Side-chain changes in a minibinder against a bacterial thioredoxin family protein

Target, a bacterial thioredoxin family protein: MQQDQATPIVNNQNQAEPSKQAGEYLAFSEQAFNSSTNQRILFFHAPWCPQCRDLDKDISANTVPAGVTIFKTDFDSSQDLKKKYGVTQQTTVVLVDSNGNLVKKFVAYDSPTLKSVVTNLL

Starting minibinder, 89 residues: NRRRRIMEKNKVLREKVRKAKEYAEKNGSGLTRHEVARKFYLLVKEEFGETEELEELLDKLGDVIESFVRDSSVTQSTFYDRLIEALKQ

In silico complex, binder last:
Amino acid sequence: MQQDQATPIVNNQNQAEPSKQAGEYLAFSEQAFNSSTNQRILFFHAPWCPQCRDLDKDISANTVPAGVTIFKTDFDSSQDLKKKYGVTQQTTVVLVDSNGNLVKKFVAYDSPTLKSVVTNLL
Amino acid sequence: NRRRRIMEKNKVLREKVRKAKEYAEKNGSGLTRHEVARKFYLLVKEEFGETEELEELLDKLGDVIESFVRDSSVTQSTFYDRLIEALKQ
Repeated sequence: MQQDQATPIVNNQNQAEPSKQAGEYLAFSEQAFNSSTNQRILFFHAPWCPQCRDLDKDISANTVPAGVTIFKTDFDSSQDLKKKYGVTQQTTVVLVDSNGNLVKKFVAYDSPTLKSVVTNLL
Repeated sequence: NRRRRIMEKNKVLREKVRKAKEYAEKNGSGLTRHEVARKFYLLVKEEFGETEELEELLDKLGDVIESFVRDSSVTQSTFYDRLIEALKQ
């Protein structure tokens, strides 16, 4: 039977969905952030904070979900970004929309894992 | 020798923290609590580099640093005293 492939609406819809790009963990830069077509998360990282270092290690040891880019963003020096997104504590992760506007904010300090970031932002 | 090397580096760090304490008491800090914590991190990094020993020290000092950053009743002077005491061990 052509029936496996004779259902063109189902076959077309199954093949019409584009593949997501690989997940990424990058240092923040305006160029990388502005050129990304993935869902974008900013991770405000302070190197003196053990919880930030724990989250950094956990992201690095695991796989960022497909279609997501996490930008490691220096908490101590990123004054404009902190003001824009209302970030006041290190280990804060921020999800933005395609225009760079705030969608959701999560303070990962008490649960510094990639799993908690995904669960709470995505 | 690893232990002796760590003790010698901790002695250097204690002296640097004492100097930072004296400066802040004389001149005022002018820094946020997060900026004070970052300055201490930079002293540790200067002395230990990006090593396992740096990670172990920051983990050991985690409660002292967090207490200062998150509890406004902990003064910068008290923070430095607690760092100096913890670095004796």

The site combines a nonpolar patch, formed by target loop residues Pro47, Trp48 and Phe75, with charged surroundings that include target Asp76, Arg53 and Lys57. The binder approaches with its second and third helices, initially setting His34, Ala37, Tyr41, Ile65 and Val69 against target Trp48. Below, residues belong to the binder unless labelled as the target's. All structures and outcomes here are computed, not measured.

1. R38F is predicted to bind more strongly than the starting design and becomes the current lead. On helix 2, Arg38 forms salt bridges with target Asp74 and Asp76; phenylalanine gives these up but still rests against target Asp76 and reaches target Trp48. Leu58 and Asp59 also gain contacts with target Arg53. Covering the indole ring may be worth more than the lost charge pairs.

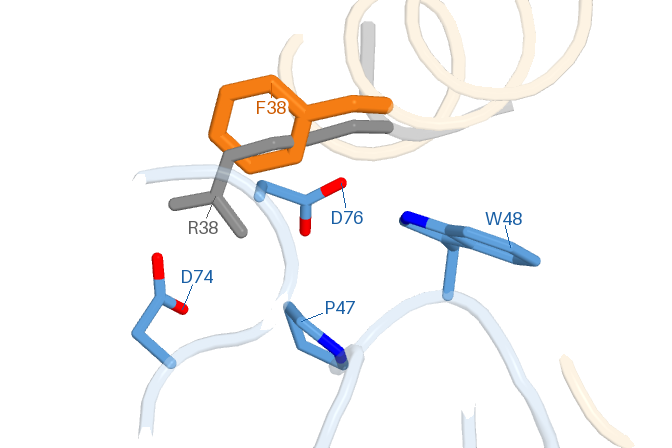
R38F near target Pro47, Trp48, Asp74 and Asp76, with the old side chain gray, the new one orange and target residues blue. Only one of the repeated predictions is pictured each time, with dashes for its possible hydrogen bonds; the description keeps to bonds found in a majority of the models.

2. Swapping in F38I+E55W leaves a far weaker predicted binder, with no reliable placement on the target. The mutations remove the aromatic ring beside target Trp48 and the helix 3 carboxylate paired with target Lys57. Either loss could be responsible.

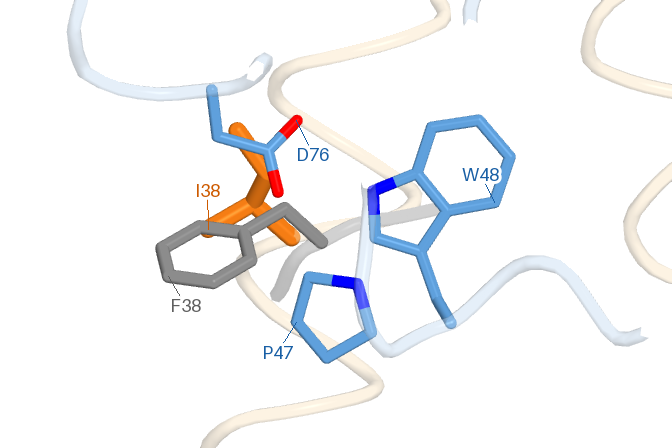
F38I near target Pro47, Trp48 and Asp76.

3. With A37M+I65P, modelled binding drops. Met37 keeps alanine's contact with target Trp48, but Pro65 only grazes that ring, which Ile65 lay against. Phe38 also loses target Trp48, and Leu58 loses target Arg53. Proline within helix 3 may distort the backbone, although the larger methionine could also displace its neighbours.

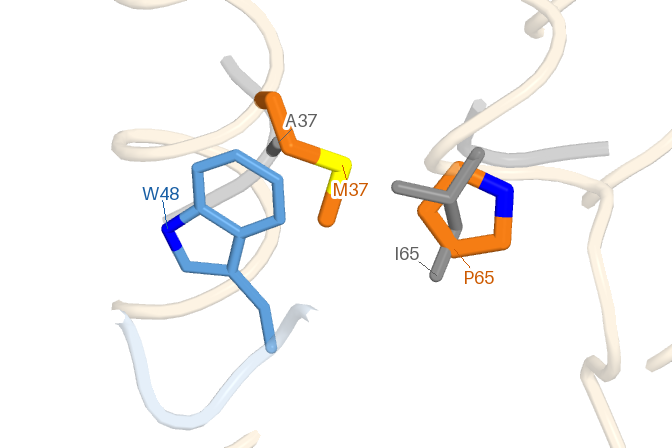
A37M+I65P near target Trp48.

4. H34Y+F38H+L58K, applied to the current lead, yields a much looser predicted binder with no dependable pose. In the lead, His34 touches target Trp48 and Phe75 and hydrogen-bonds to target Gln90. Tyrosine may crowd this space, histidine makes position 38 more polar, and Lys58 brings a positive charge toward target Arg53.

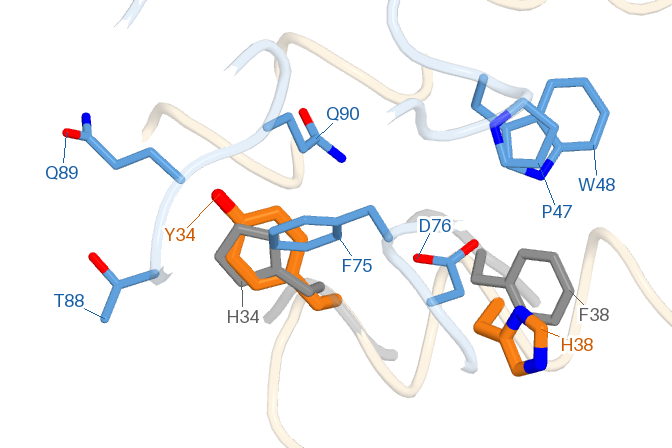
H34Y+F38H near target Trp48, Phe75, Asp76 and Gln90.

5. As long as Y41G+L58E is included, the binder is expected to fall far short of the current lead, and its placement is uncertain. Glycine removes the ring covering target Pro47 and Trp48 and may loosen helix 2. Glu58 could in principle pair with target Arg53, but the combination shows no such benefit.

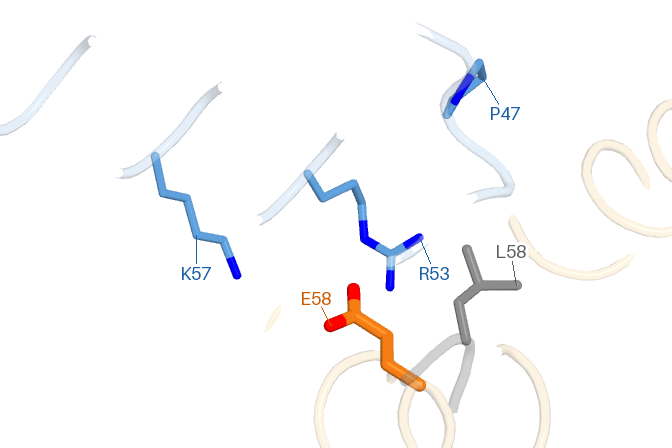
L58E overlaid on the lead's pose, near target Pro47, Arg53 and Lys57.

6. The H34S+F38R+V69W variant is predicted to bind worse and is set aside. Arg38 recovers its salt bridges, and Trp69 adds contact with target Phe75 and a hydrogen bond to target Gln90. However, Ser34 scarcely reaches the aromatic patch and position 38 leaves target Trp48, losses that may outweigh the additions.

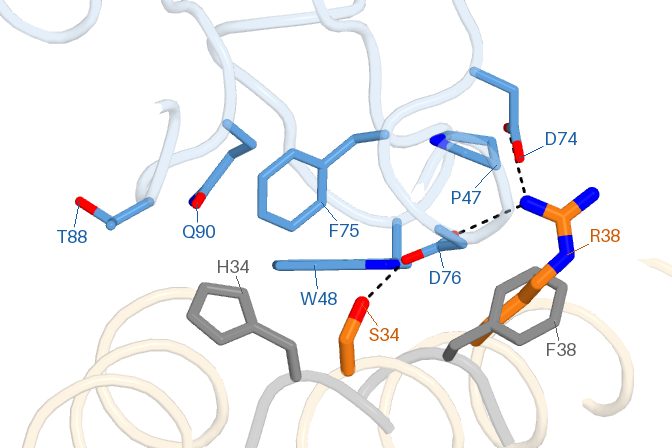
H34S+F38R near target Trp48, Asp74, Phe75 and Asp76.

7. Against the current lead, F38V+E55R+D59S is computed to be far weaker, with no well-defined complex. Valine is probably too short to replace the ring beside target Trp48. The other mutations remove the acidic partners of target Lys57 and Arg53, and Arg55 may repel that basic pair.

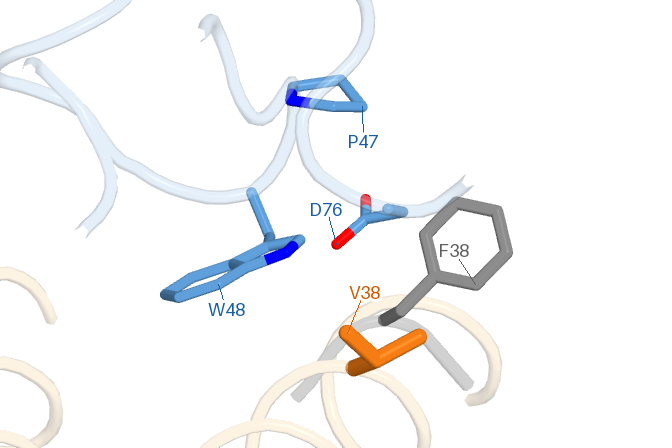
F38V near target Pro47, Trp48 and Asp76.

8. Introducing L58I+G62M+R70V makes predicted binding much weaker and leaves the pose unresolved. In the lead, these helix 3 positions meet target Arg53, Pro50 and Tyr109, respectively, Gly62 only lightly. Methionine may not fit where glycine does, while the β-branched isoleucine and valine suit a helix less well than the residues they replace.

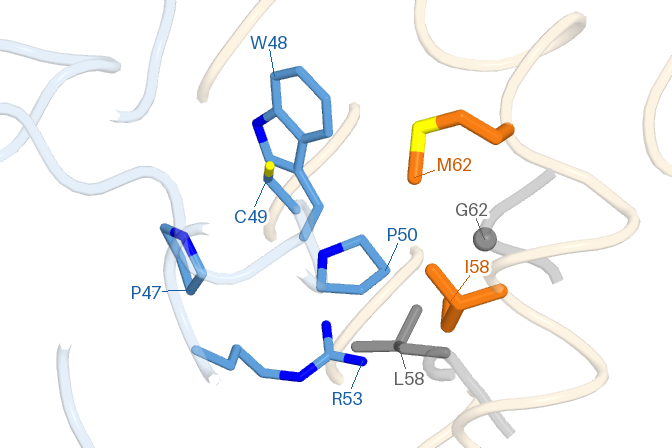
L58I+G62M near target Trp48, Cys49, Pro50 and Arg53.

9. With Y41I+E55K+D59E, modelled binding drops sharply and no trustworthy arrangement emerges. Isoleucine lacks the broad face that Tyr41 offers target Pro47 and Trp48, and Lys55 reverses the charge facing target Lys57. Glu59 conserves the charge near target Arg53, so it seems the mildest of the changes.

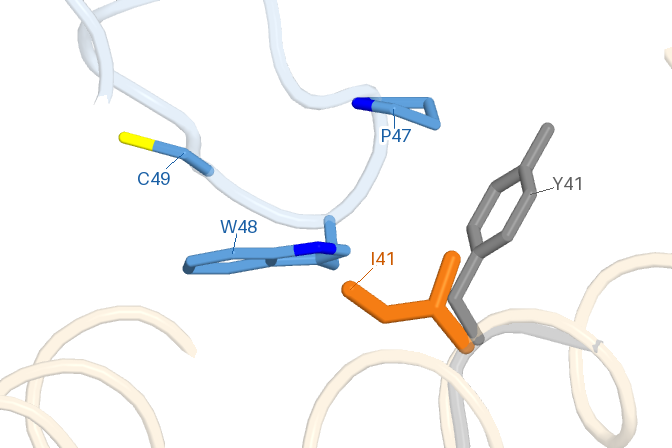
Y41I overlaid on the lead's pose, near target Pro47, Trp48 and Cys49.

10. Applying R2K+H34P+V69I yields a far tighter predicted binder, which becomes the current lead. Pro34 and Ile69 both stay against target Trp48, although histidine's contacts with target Phe75 and Gln90 disappear. Glu66 moves its hydrogen bond from target Tyr109 to target Gln51, Arg70 gains a salt bridge with target Asp110, and Glu55 loses one with target Lys57. Position 2 has no steady target contact. A better nonpolar fit around the indole is plausible, but no single mutation can be credited.

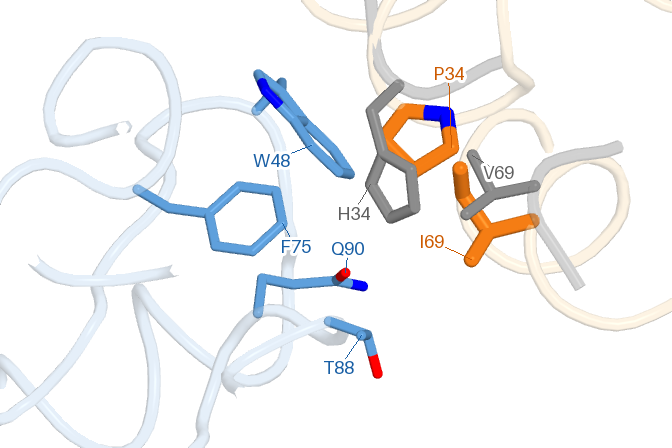
H34P+V69I near target Trp48, Phe75, Thr88 and Gln90.

11. With F48Y+L54K included, the binder is expected to outbind the current lead, and both mutations are carried forward. Neither binder position, 48 on helix 2 or 54 on helix 3, touches the target steadily before or after. Both become more polar, but the contacts do not explain the gain.

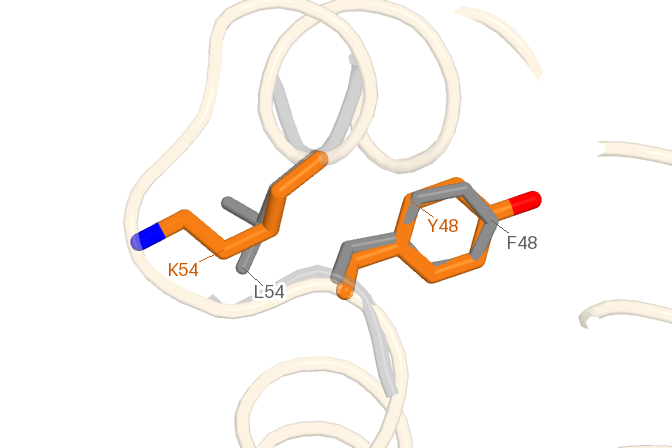
Binder mutations F48Y+L54K, with no target residue close enough to be drawn.

12. The F38R variant binds worse in the prediction and is dropped. This time arginine reaches target Trp48 and pairs with target Asp76, while Ile65 and Glu66 gain contact with target Pro50. Ala37, however, loses target Trp48. Together with the first variant, this isolated reversal suggests that a phenyl ring serves better here than a salt bridge.

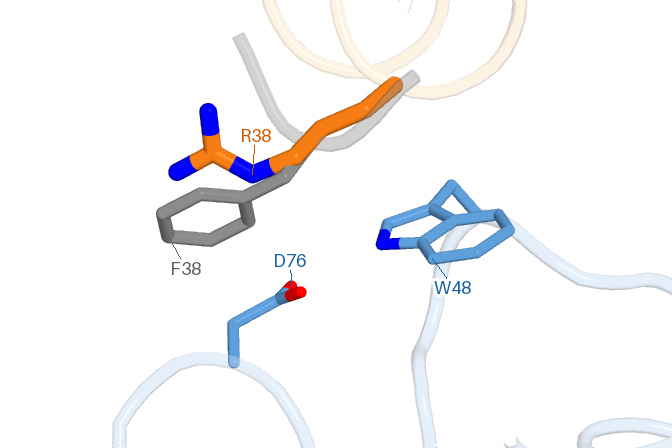
F38R near target Trp48 and Asp76.

13. Relative to the current lead, L58D+E66V is predicted to be much weaker and cannot be placed reliably. Aspartate removes leucine's nonpolar surface beside target Arg53, and valine cannot make glutamate's hydrogen bond to target Gln51. As in variant 5, an acid at position 58 accompanies a large loss, though never as the sole mutation.

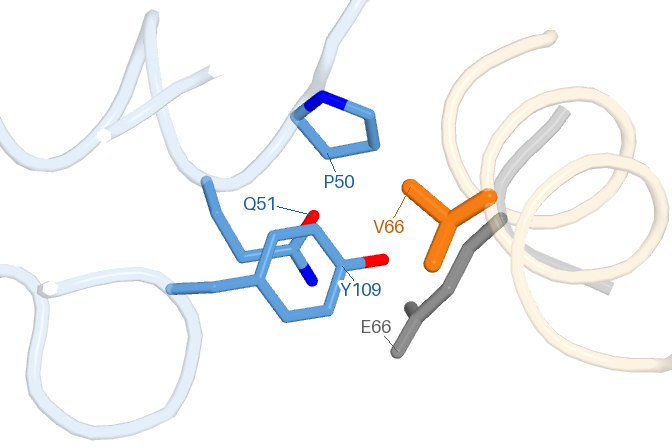
E66V overlaid on the lead's pose, near target Pro50, Gln51 and Tyr109.

14. Swapping in G62Y+E66L gives far weaker computed binding and no settled pose. Tyrosine adds a large ring where helix 3 passes target Pro50, probably crowding it. Leucine also removes the hydrogen-bonding partner of target Gln51.

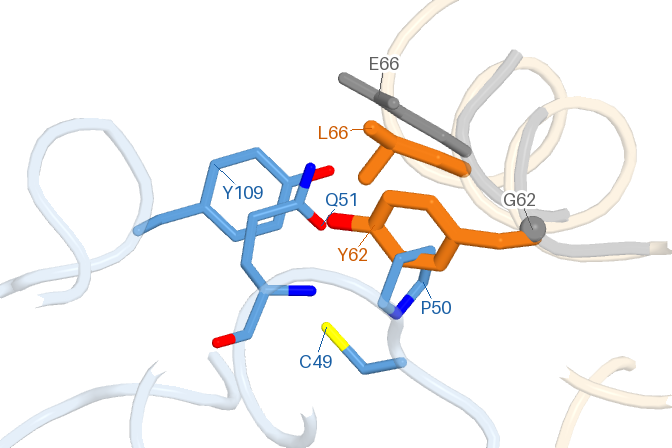
G62Y+E66L overlaid on the lead's pose, near target Cys49, Pro50, Gln51 and Tyr109.

15. When F38L+E66W+I69T is tried, modelled binding falls steeply. Leu38 and Thr69 still touch target Trp48, but one is no longer aromatic and the other is smaller and more polar. Trp66 lies against target Tyr109 instead of bonding to target Gln51, and Arg70 loses its salt bridge with target Asp110. Poorer packing and lost polar links may both contribute.

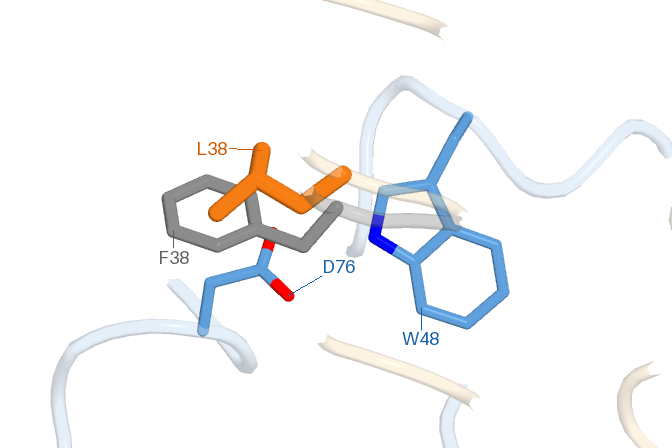
F38L near target Trp48 and Asp76.

16. P34E+L57I+I65L, applied to the current lead, yields a looser predicted binder. Glu34 still meets target Trp48, Leu65 rests on target Pro50 whereas Ile65 only brushed target Trp48, and binder position 57 still makes no steady contact. A charge beside the indole may be costly, but the contacts do not identify a cause.

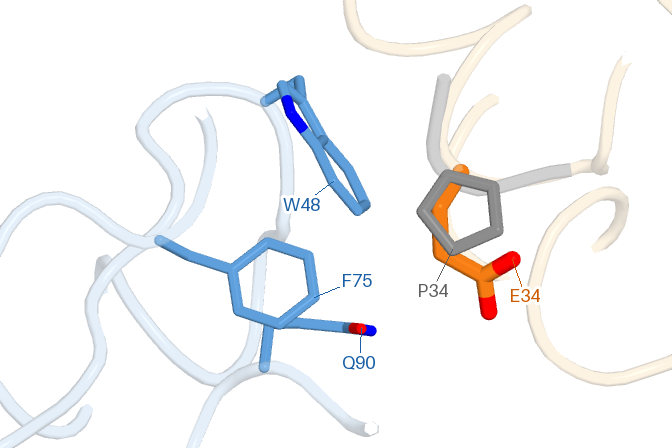
P34E near target Trp48, Phe75 and Gln90.

17. As long as it carries G62I, the binder is expected to perform far below the current lead, with no credible bound pose. Gly62 makes only glancing contact with target Pro50, yet replacing it alone produces the loss. Consistent with the methionine and tyrosine variants, glycine probably lets helix 3 approach more closely than a bulky side chain allows.

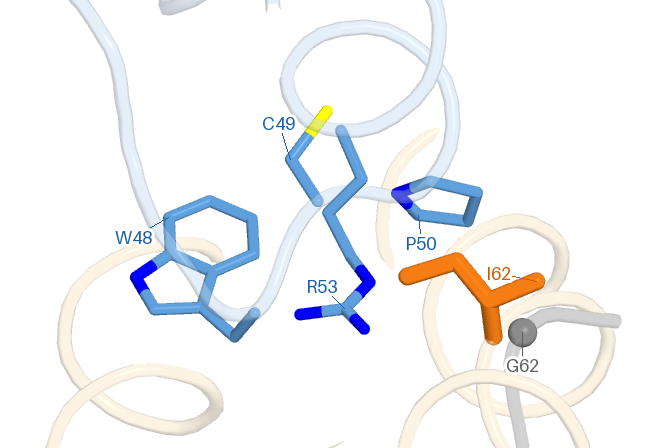
G62I overlaid on the lead's pose, near target Trp48, Cys49, Pro50 and Arg53.

The best design is variant 11, which carries R2K+H34P+R38F+F48Y+L54K+V69I and is predicted to bind far better than the start, through a confidently modelled interface.

Final sequence: NKRRRIMEKNKVLREKVRKAKEYAEKNGSGLTRPEVAFKFYLLVKEEYGETEEKEELLDKLGDVIESFIRDSSVTQSTFYDRLIEALKQ

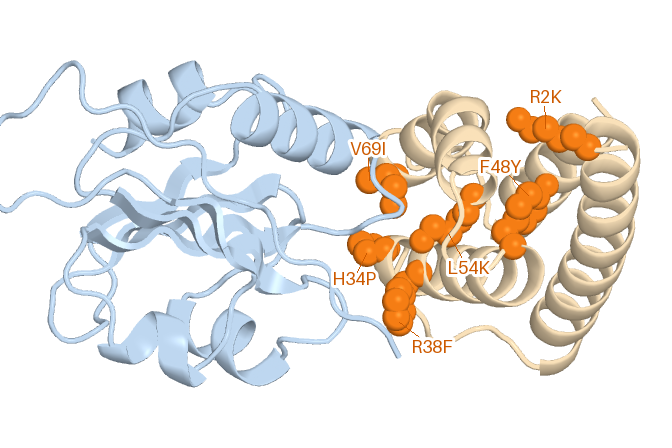
The final complex, with the target pale blue, the binder pale orange and side chains that differ from the start as orange spheres.

The predictions favor a binder that surrounds target Trp48 with nonpolar side chains: compact Pro34 and Ala37, aromatic Phe38 and Tyr41, and aliphatic Ile69. The preference for phenylalanine over arginine at position 38 is the best supported, since it is tested alone in both directions. Along helix 3, the favored design pairs acidic Glu55 and Asp59 with the basic patch of target Arg53 and Lys57, and lays Leu58 against that arginine. It also offers Glu66 as a hydrogen-bond partner to target Gln51, and Arg70 to target Tyr109 and Asp110.

The predictions argue most directly against bulk at position 62, where glycine is favored. On the less certain evidence of combined mutations, they also disfavor losing the ring at position 41, placing a positive charge at 55 or any charge at 58, putting proline at 65, and replacing Glu66 with a hydrophobic residue.